Designing an antibody Fv against the transcriptional regulator SarZ

The site on SarZ, a bacterial helix-turn-helix regulator, is a mostly helical stretch where charged side chains lie close to amides and aromatic rings. The chemical problem is to cover this mixed surface while compensating its polar groups for the water they lose.

Target sequence: MVEEALKLEHQLCFPLYAAARKVTGLYTPFLKPLRLTYTQYLVFLVLWERDGLSVSEIGKKLKLDNGTLTPLLKKMEELGHLVRRRSREDERSVIVSLTEQGRELKEKVREIPAKVGNCVQLSEKEAGQLYHLLYQILET

Starting Fv: VH: QVQLVQSGAEVKKPGASVKVSCKASGYNFKLSATHWVRQAPGQGLEWMGYIWPLIDLTKYNEKFKGKATMTSDTSASTAYMELSSLRSDDTAVYYCARNDYIKGGLDYWGQGTTVTVSS VL: DIVMTQSPSTLSASVGDRVTITCKASQSVKKYLAWYQQKPGKAPKLLISDASTLQSGVPSRFSGSGSGTEFTLTISSLQPDDFATYFCQQDDNSPYTFGQGTKLEIK

Computed backbone of the complex, before any changes:
Amino acid sequence: MVEEALKLEHQLCFPLYAAARKVTGLYTPFLKPLRLTYTQYLVFLVLWERDGLSVSEIGKKLKLDNGTLTPLLKKMEELGHLVRRRSREDERSVIVSLTEQGRELKEKVREIPAKVGNCVQLSEKEAGQLYHLLYQILET
Amino acid sequence: QVQLVQSGAEVKKPGASVKVSCKASGYNFKLSATHWVRQAPGQGLEWMGYIWPLIDLTKYNEKFKGKATMTSDTSASTAYMELSSLRSDDTAVYYCARNDYIKGGLDYWGQGTTVTVSS
Amino acid sequence: DIVMTQSPSTLSASVGDRVTITCKASQSVKKYLAWYQQKPGKAPKLLISDASTLQSGVPSRFSGSGSGTEFTLTISSLQPDDFATYFCQQDDNSPYTFGQGTKLEIK
């Protein structure tokens, strides 16, 4: 007999995990032709808003530590999307900047947020309620 | 207790700008969206937009894009709306109101700020 | 934009009457419909959210119903304090449009 606390349907973390996988998976048909993973796309979103950030600054925006982020950025550098350079002002800090190719990719992804949004069956109000709860979790 | 207190009435000439403030108290300002609603003399209510500090999001009714600018100061729990290039048909009462995404609706309103535009 | 149409525009009634105000949306807004009361010179007051959820401090003679495109506000036994203008608003998707209002007047 499984205790009530151990039943899958009583685990709040499971629908969060499963829904996150489902929604991020909606990007695959749009990102695969561009040879991008979802996490690479997130790095682009950060850098398209503000280029020339340190690895630590990118990590704060994406809620990722340097151990997770560094292999991701190295792969993106290998693909020609960005360059990583040591800061002149702080030798321990690595600054991440987009290449011309990386900057131009922005135009190819411009429609993706709307297309993914159309696949998610939530109104703006429902999305607002979800944002409120998710960020309450993330900031506590 | 939840309260929204707006800045006082303004009289402006055409072409000027005005900035209305809305100071919130009694709740976590960052977690709620602050909406702006206008009411021209003898008219109904018109939704203008909102600012939601939690995710740094501002949404405008298309009718007011370029006319209204919504900002906030989370440390002061205050929302602002600036109206630019004022015209006589901008004469109205402007309300701020809270959306608590848990309960729904605009559950608390400021007292309103009358903006009069005349030459 | 979702157009919200209230009927009637003006309603005359006596204390004790049962009154109903209707709000129609140009497309489905699910249950995301709010009702407000406004008296002259005052800010609107939220009465009902999510079509039927009565706000704290609002008398139980107020009730709301409906979903999708048609919604009603009902006052079961009209009191002197209820003579005001009533607005519906959809908050499903922006712009969060209001109905044109219904003025409830003493007969």

Every structure here is computed, and every judgment about binding is inferred from those models without any measurement. Binder residues are marked HC (heavy chain) or LC (light chain), and all others belong to the target. Numbering is sequential along each chain, with no antibody scheme applied. Each variant is made from the parent, the best design so far.

1. The variant assessed here is HC Lys30Arg, and its predicted binding is stronger than the parent's. The lysine, in CDR-H1, has no lasting contact with the target, whereas arginine forms a salt bridge with target Glu139. Its longer reach and broad guanidinium group probably make the carboxylate easier to engage. This variant becomes the parent.

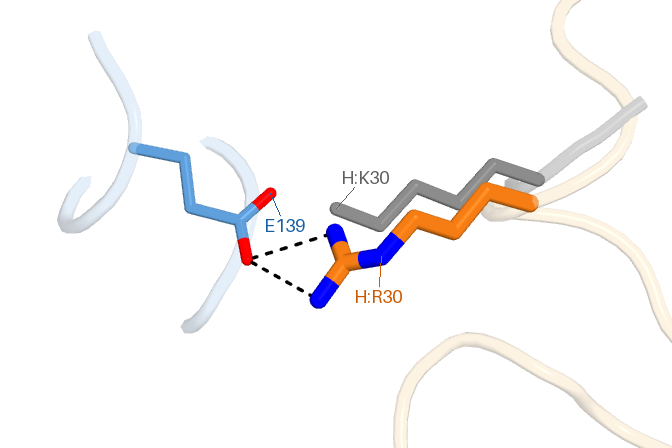
HC Lys30Arg beside target Glu139, with the old side chain in gray, the new one in orange and the target in blue. Here and below, any dashes link polar atoms that lie close in one sampled model; a bond that most other predictions lack is treated as absent in the text.

2. Carrying HC Asn99Tyr and HC Ile102Leu, the binder is predicted to bind far more readily. Both swaps lie in CDR-H3. At HC 99, asparagine has no steady partner, and tyrosine only grazes target Lys125. At HC 102, isoleucine rests on target His132, while leucine spreads across Gln129, His132 and Leu133. Nearby, HC Tyr101 gains packing against Lys125. The loop seems to fit the helix better, though this variant alone cannot divide the credit. Both swaps are carried forward.

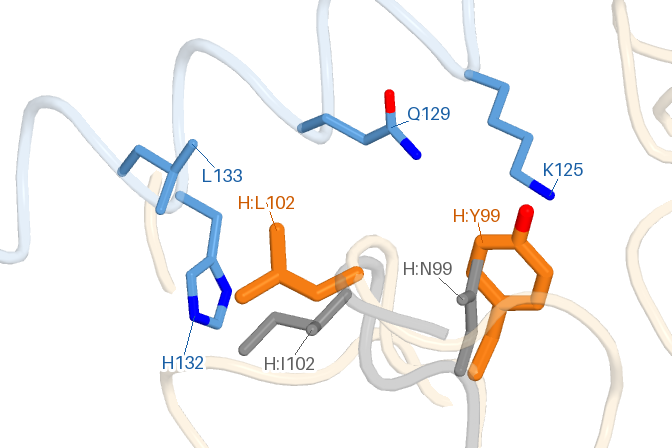
HC Asn99Tyr and HC Ile102Leu with target Lys125, Gln129, His132 and Leu133.

3. HC Tyr101Pro is computed to be strongly affinity-reducing. The CDR-H3 tyrosine lies along target Lys125, Gly128 and Gln129, and its backbone hydrogen-bonds to Gln129. Proline keeps that bond and most of the packing partners, but trades Lys125 for His132. A small ring probably cannot replace the broad aromatic face, and proline may also constrain the loop. The parent stays.

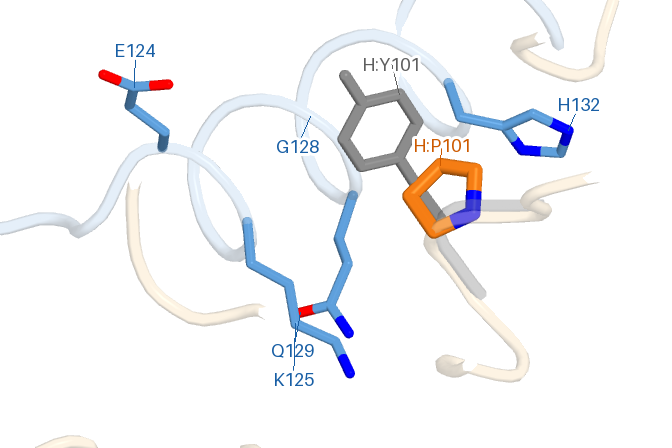
HC Tyr101Pro with target Glu124, Lys125, Gly128, Gln129 and His132.

4. Relative to the parent, the variant with HC Leu54Phe and LC Ser94Thr is expected to bind far worse. In the parent, the CDR-H2 leucine sits against target Tyr135, and the CDR-L3 serine hydrogen-bonds to target Glu124 through both backbone and side chain. The variant cannot be placed reliably on the target, so its contacts are unknown. Added bulk could disturb either site, and neither swap can be blamed alone. Both are dropped.

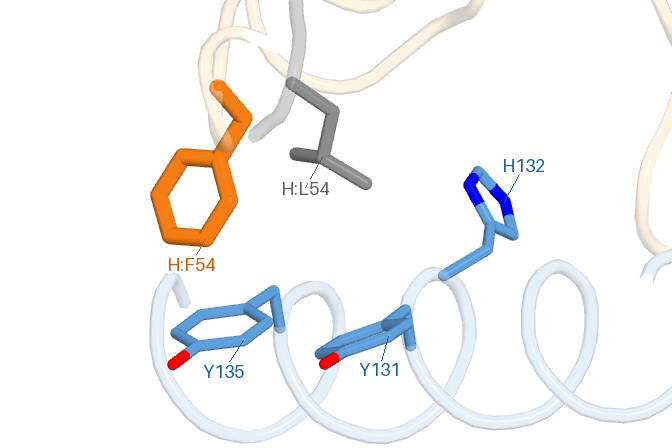
HC Leu54Phe with target Tyr131, His132 and Tyr135.

5. The predicted consequence of HC Tyr101Ile is greatly weakened binding. Like proline, isoleucine keeps target Gly128, Gln129 and the backbone hydrogen bond, while exchanging Lys125 for His132. HC Trp52 also loses its contact with target Tyr131. Since isoleucine lacks proline's backbone constraint, the common cause is more likely the missing tyrosine ring and its reach to Lys125. HC Tyr101 is retained.

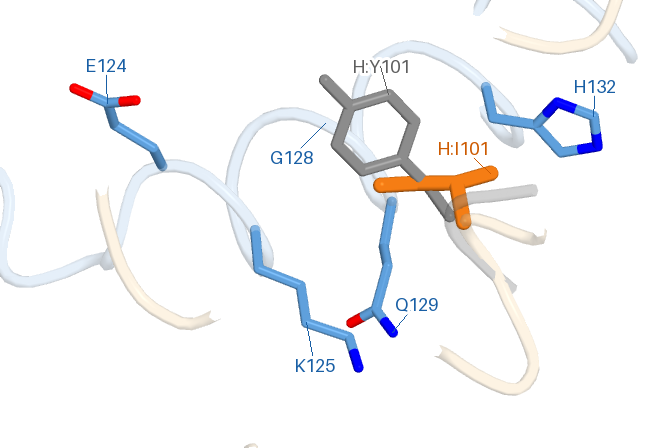
HC Tyr101Ile with target Glu124, Lys125, Gly128, Gln129 and His132.

6. With LC Tyr32Ile, the modelled complex seems much more loosely bound. This CDR-L1 tyrosine covers target Lys125 and Glu126 and hydrogen-bonds to the glutamate. Isoleucine, shorter and without a hydroxyl, keeps only Lys125. The salt bridge from LC Lys30 to Glu126 also disappears, as does the packing of HC Tyr101 on Lys125 and HC Leu102 on Gln129, although HC Leu54 picks up Tyr131. The tyrosine appears to support contacts across both chains, and it stays.

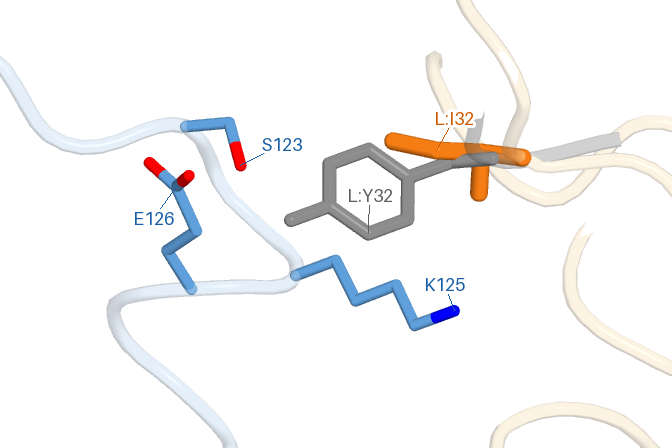
LC Tyr32Ile with target Ser123, Lys125 and Glu126.

7. The variant assessed here combines HC Tyr99Trp with LC Asp92His, and its predicted binding is far weaker than the parent's. Before the swaps, HC Tyr99 just brushes target Lys125. LC Asp92, in CDR-L3, hydrogen-bonds to target Ser123 and pairs its backbone with those of Glu124 and Lys125. No dependable model of the new complex emerges. Either larger side chain might crowd this end of the helix, but their effects cannot be separated. Neither is kept.

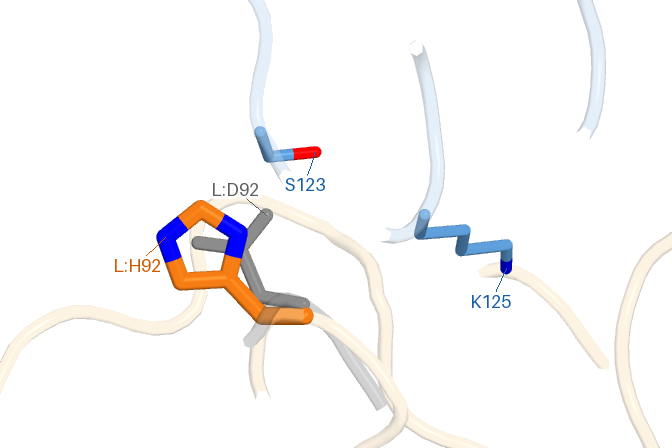
LC Asp92His with target Ser123 and Lys125.

8. Carrying HC Tyr99Pro, the binder is predicted to bind far less readily. Tyrosine's light touch on target Lys125 gives way to no steady contact. More changes around it: HC Tyr101 shifts from Lys125 to His132, HC Leu102 loses Gln129, and HC Leu31 loses His132. This suggests that a residue with little direct contact can matter by positioning its neighbours. The parent is unchanged.

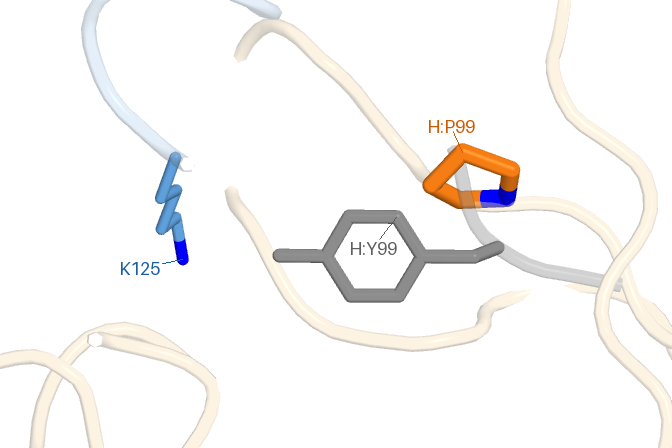
HC Tyr99Pro with target Lys125.

9. HC Leu102Ile is computed to be affinity-reducing. Isoleucine still meets target His132 and Leu133 but misses Gln129. HC Tyr101 again moves from Lys125 to His132, while HC Tyr99 gains a hydrogen bond to Lys125. This reversal isolates one swap from variant 2 and shows that leucine contributes when HC Tyr99 is present. Because the side chains are isomers, the likely reason is shape: leucine branches farther from the backbone. Leucine stays.

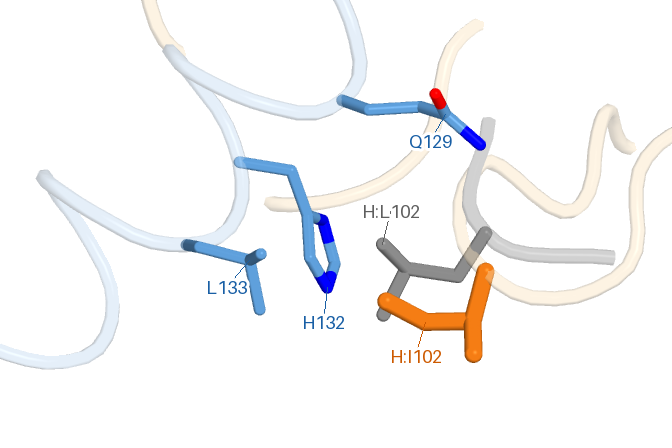
HC Leu102Ile with target Gln129, His132 and Leu133.

10. Relative to the parent, HC Leu31Tyr is expected to bind better. The CDR-H1 leucine touches only target His132. Tyrosine keeps that contact, extends over Tyr135 and Gln136, and hydrogen-bonds to Glu139 and the backbone of Tyr135. A ring tipped with a hydroxyl plausibly suits this partly aromatic, partly polar patch, covering it while supplying a polar partner. This variant becomes the parent.

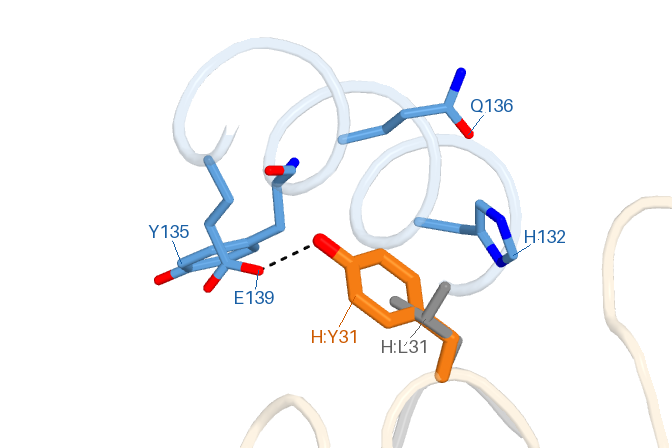
HC Leu31Tyr with target His132, Tyr135, Gln136 and Glu139.

11. The predicted consequence of LC Tyr96Phe is roughly preserved binding. The CDR-L3 tyrosine hydrogen-bonds to target Glu124, whereas phenylalanine simply rests against it. The hydroxyl may be dispensable because that glutamate has other partners, including HC Lys59 and LC Ser94. With no clear gain, the swap is not adopted.

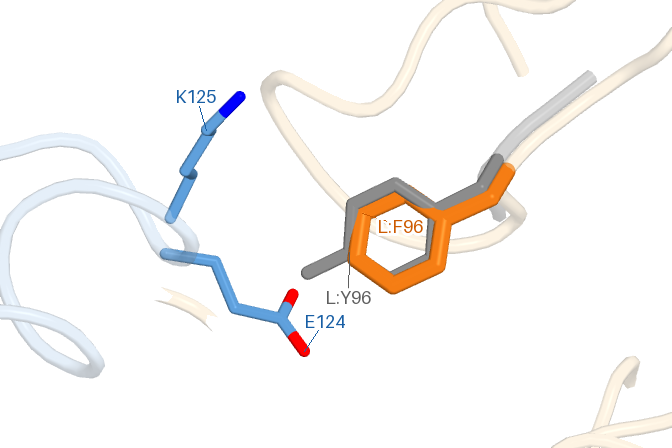
LC Tyr96Phe with target Glu124 and Lys125.

12. With HC Tyr99Ile, the modelled complex seems more loosely bound. The faint contact with target Lys125 is gone, and, as with proline, HC Tyr101 loses Lys125 and HC Leu102 loses Gln129. The repeated pattern suggests that tyrosine helps hold CDR-H3 in a shape that neither aliphatic replacement supports. The parent stands.

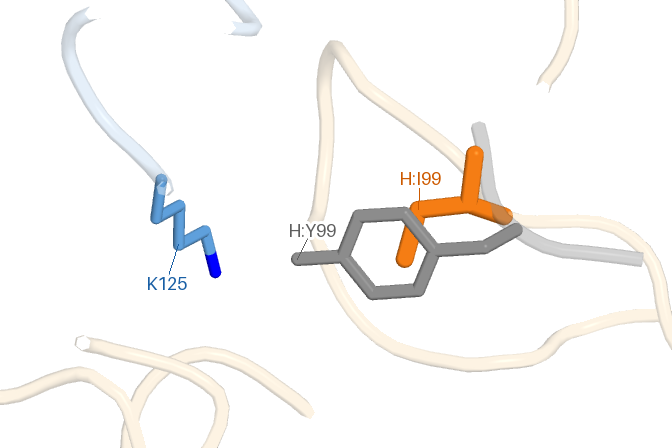
HC Tyr99Ile with target Lys125.

13. The variant assessed here is HC Ile55Asp, and its predicted binding is far weaker than the parent's. The CDR-H2 isoleucine nestles against target Tyr131 and Tyr135. With aspartate, the arrangement of the complex is too uncertain to read contacts from. A likely explanation is that a carboxylate gives up nonpolar packing and is costly to strip of water beside these rings. Isoleucine is kept.

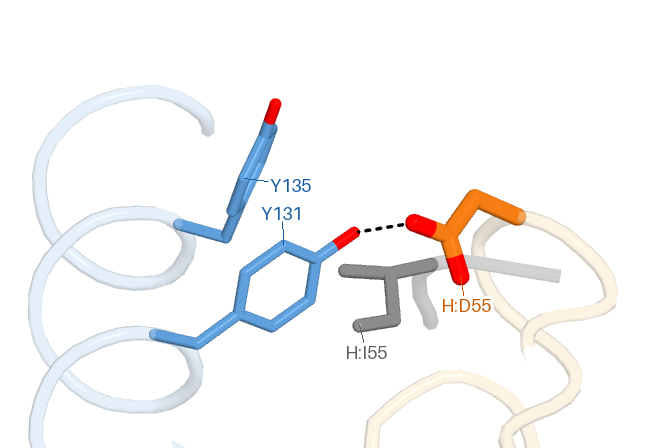
HC Ile55Asp with target Tyr131 and Tyr135.

14. Carrying LC Asp92Asn, the binder is predicted to bind about as before. Asparagine retains the side-chain hydrogen bond to target Ser123 and the backbone pairing with Glu124 and Lys125. Its backbone hydrogen bond to Ser123 is lost, along with the packing of LC Asn93 on that serine. The negative charge therefore seems unnecessary when size and polarity are maintained. The swap is not carried forward.

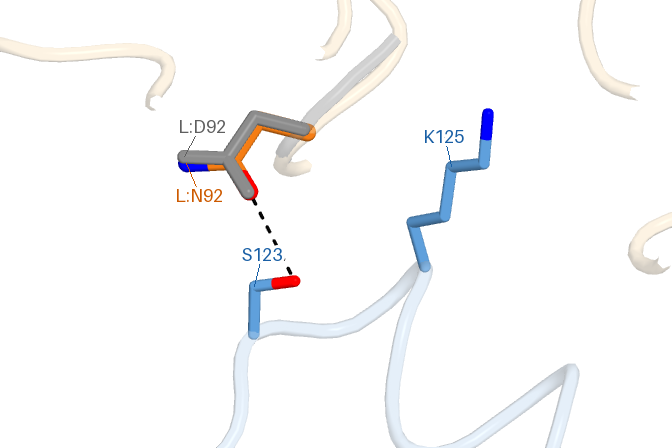
LC Asp92Asn with target Ser123 and Lys125.

The best design overall is variant 10, which carries HC Lys30Arg, HC Leu31Tyr, HC Asn99Tyr and HC Ile102Leu. Its interface is modelled with confidence, and it is predicted to bind far better than the starting Fv.

Final Fv: VH: QVQLVQSGAEVKKPGASVKVSCKASGYNFRYSATHWVRQAPGQGLEWMGYIWPLIDLTKYNEKFKGKATMTSDTSASTAYMELSSLRSDDTAVYYCARYDYLKGGLDYWGQGTTVTVSS VL: DIVMTQSPSTLSASVGDRVTITCKASQSVKKYLAWYQQKPGKAPKLLISDASTLQSGVPSRFSGSGSGTEFTLTISSLQPDDFATYFCQQDDNSPYTFGQGTKLEIK

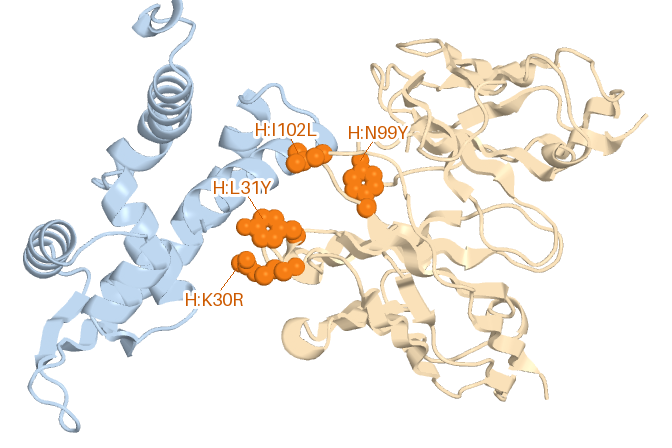
The whole final complex, with SarZ in pale blue, the binder in pale orange and the side chains that differ from the start as orange spheres.

At the charged end of the site, the predictions favor designs with complementary charges: HC Lys59 for target Glu124, LC Asp50 and LC Asp91 for Lys125, and LC Lys30 for Glu126, although none of these was varied. They favor tyrosine at LC 32 and HC 101, both lying against Lys125, and at HC 99, apparently as support for the loop. LC 92 accepts aspartate or asparagine, and LC 96 accepts tyrosine or phenylalanine.

Farther along the helix, they favor leucine at HC 102 across target Gln129, His132 and Leu133, and nonpolar CDR-H2 side chains, notably HC Ile55, against Tyr131 and Tyr135. Near Glu139 they favor long side chains with polar tips, arginine at HC 30 and tyrosine at HC 31.

The predictions argue against aliphatic or proline replacements for the tyrosines at HC 99 and HC 101, isoleucine at LC 32 or HC 102, and aspartate at HC 55. The bulkier pairs, HC Leu54Phe with LC Ser94Thr and HC Tyr99Trp with LC Asp92His, are also disfavored, though only as pairs.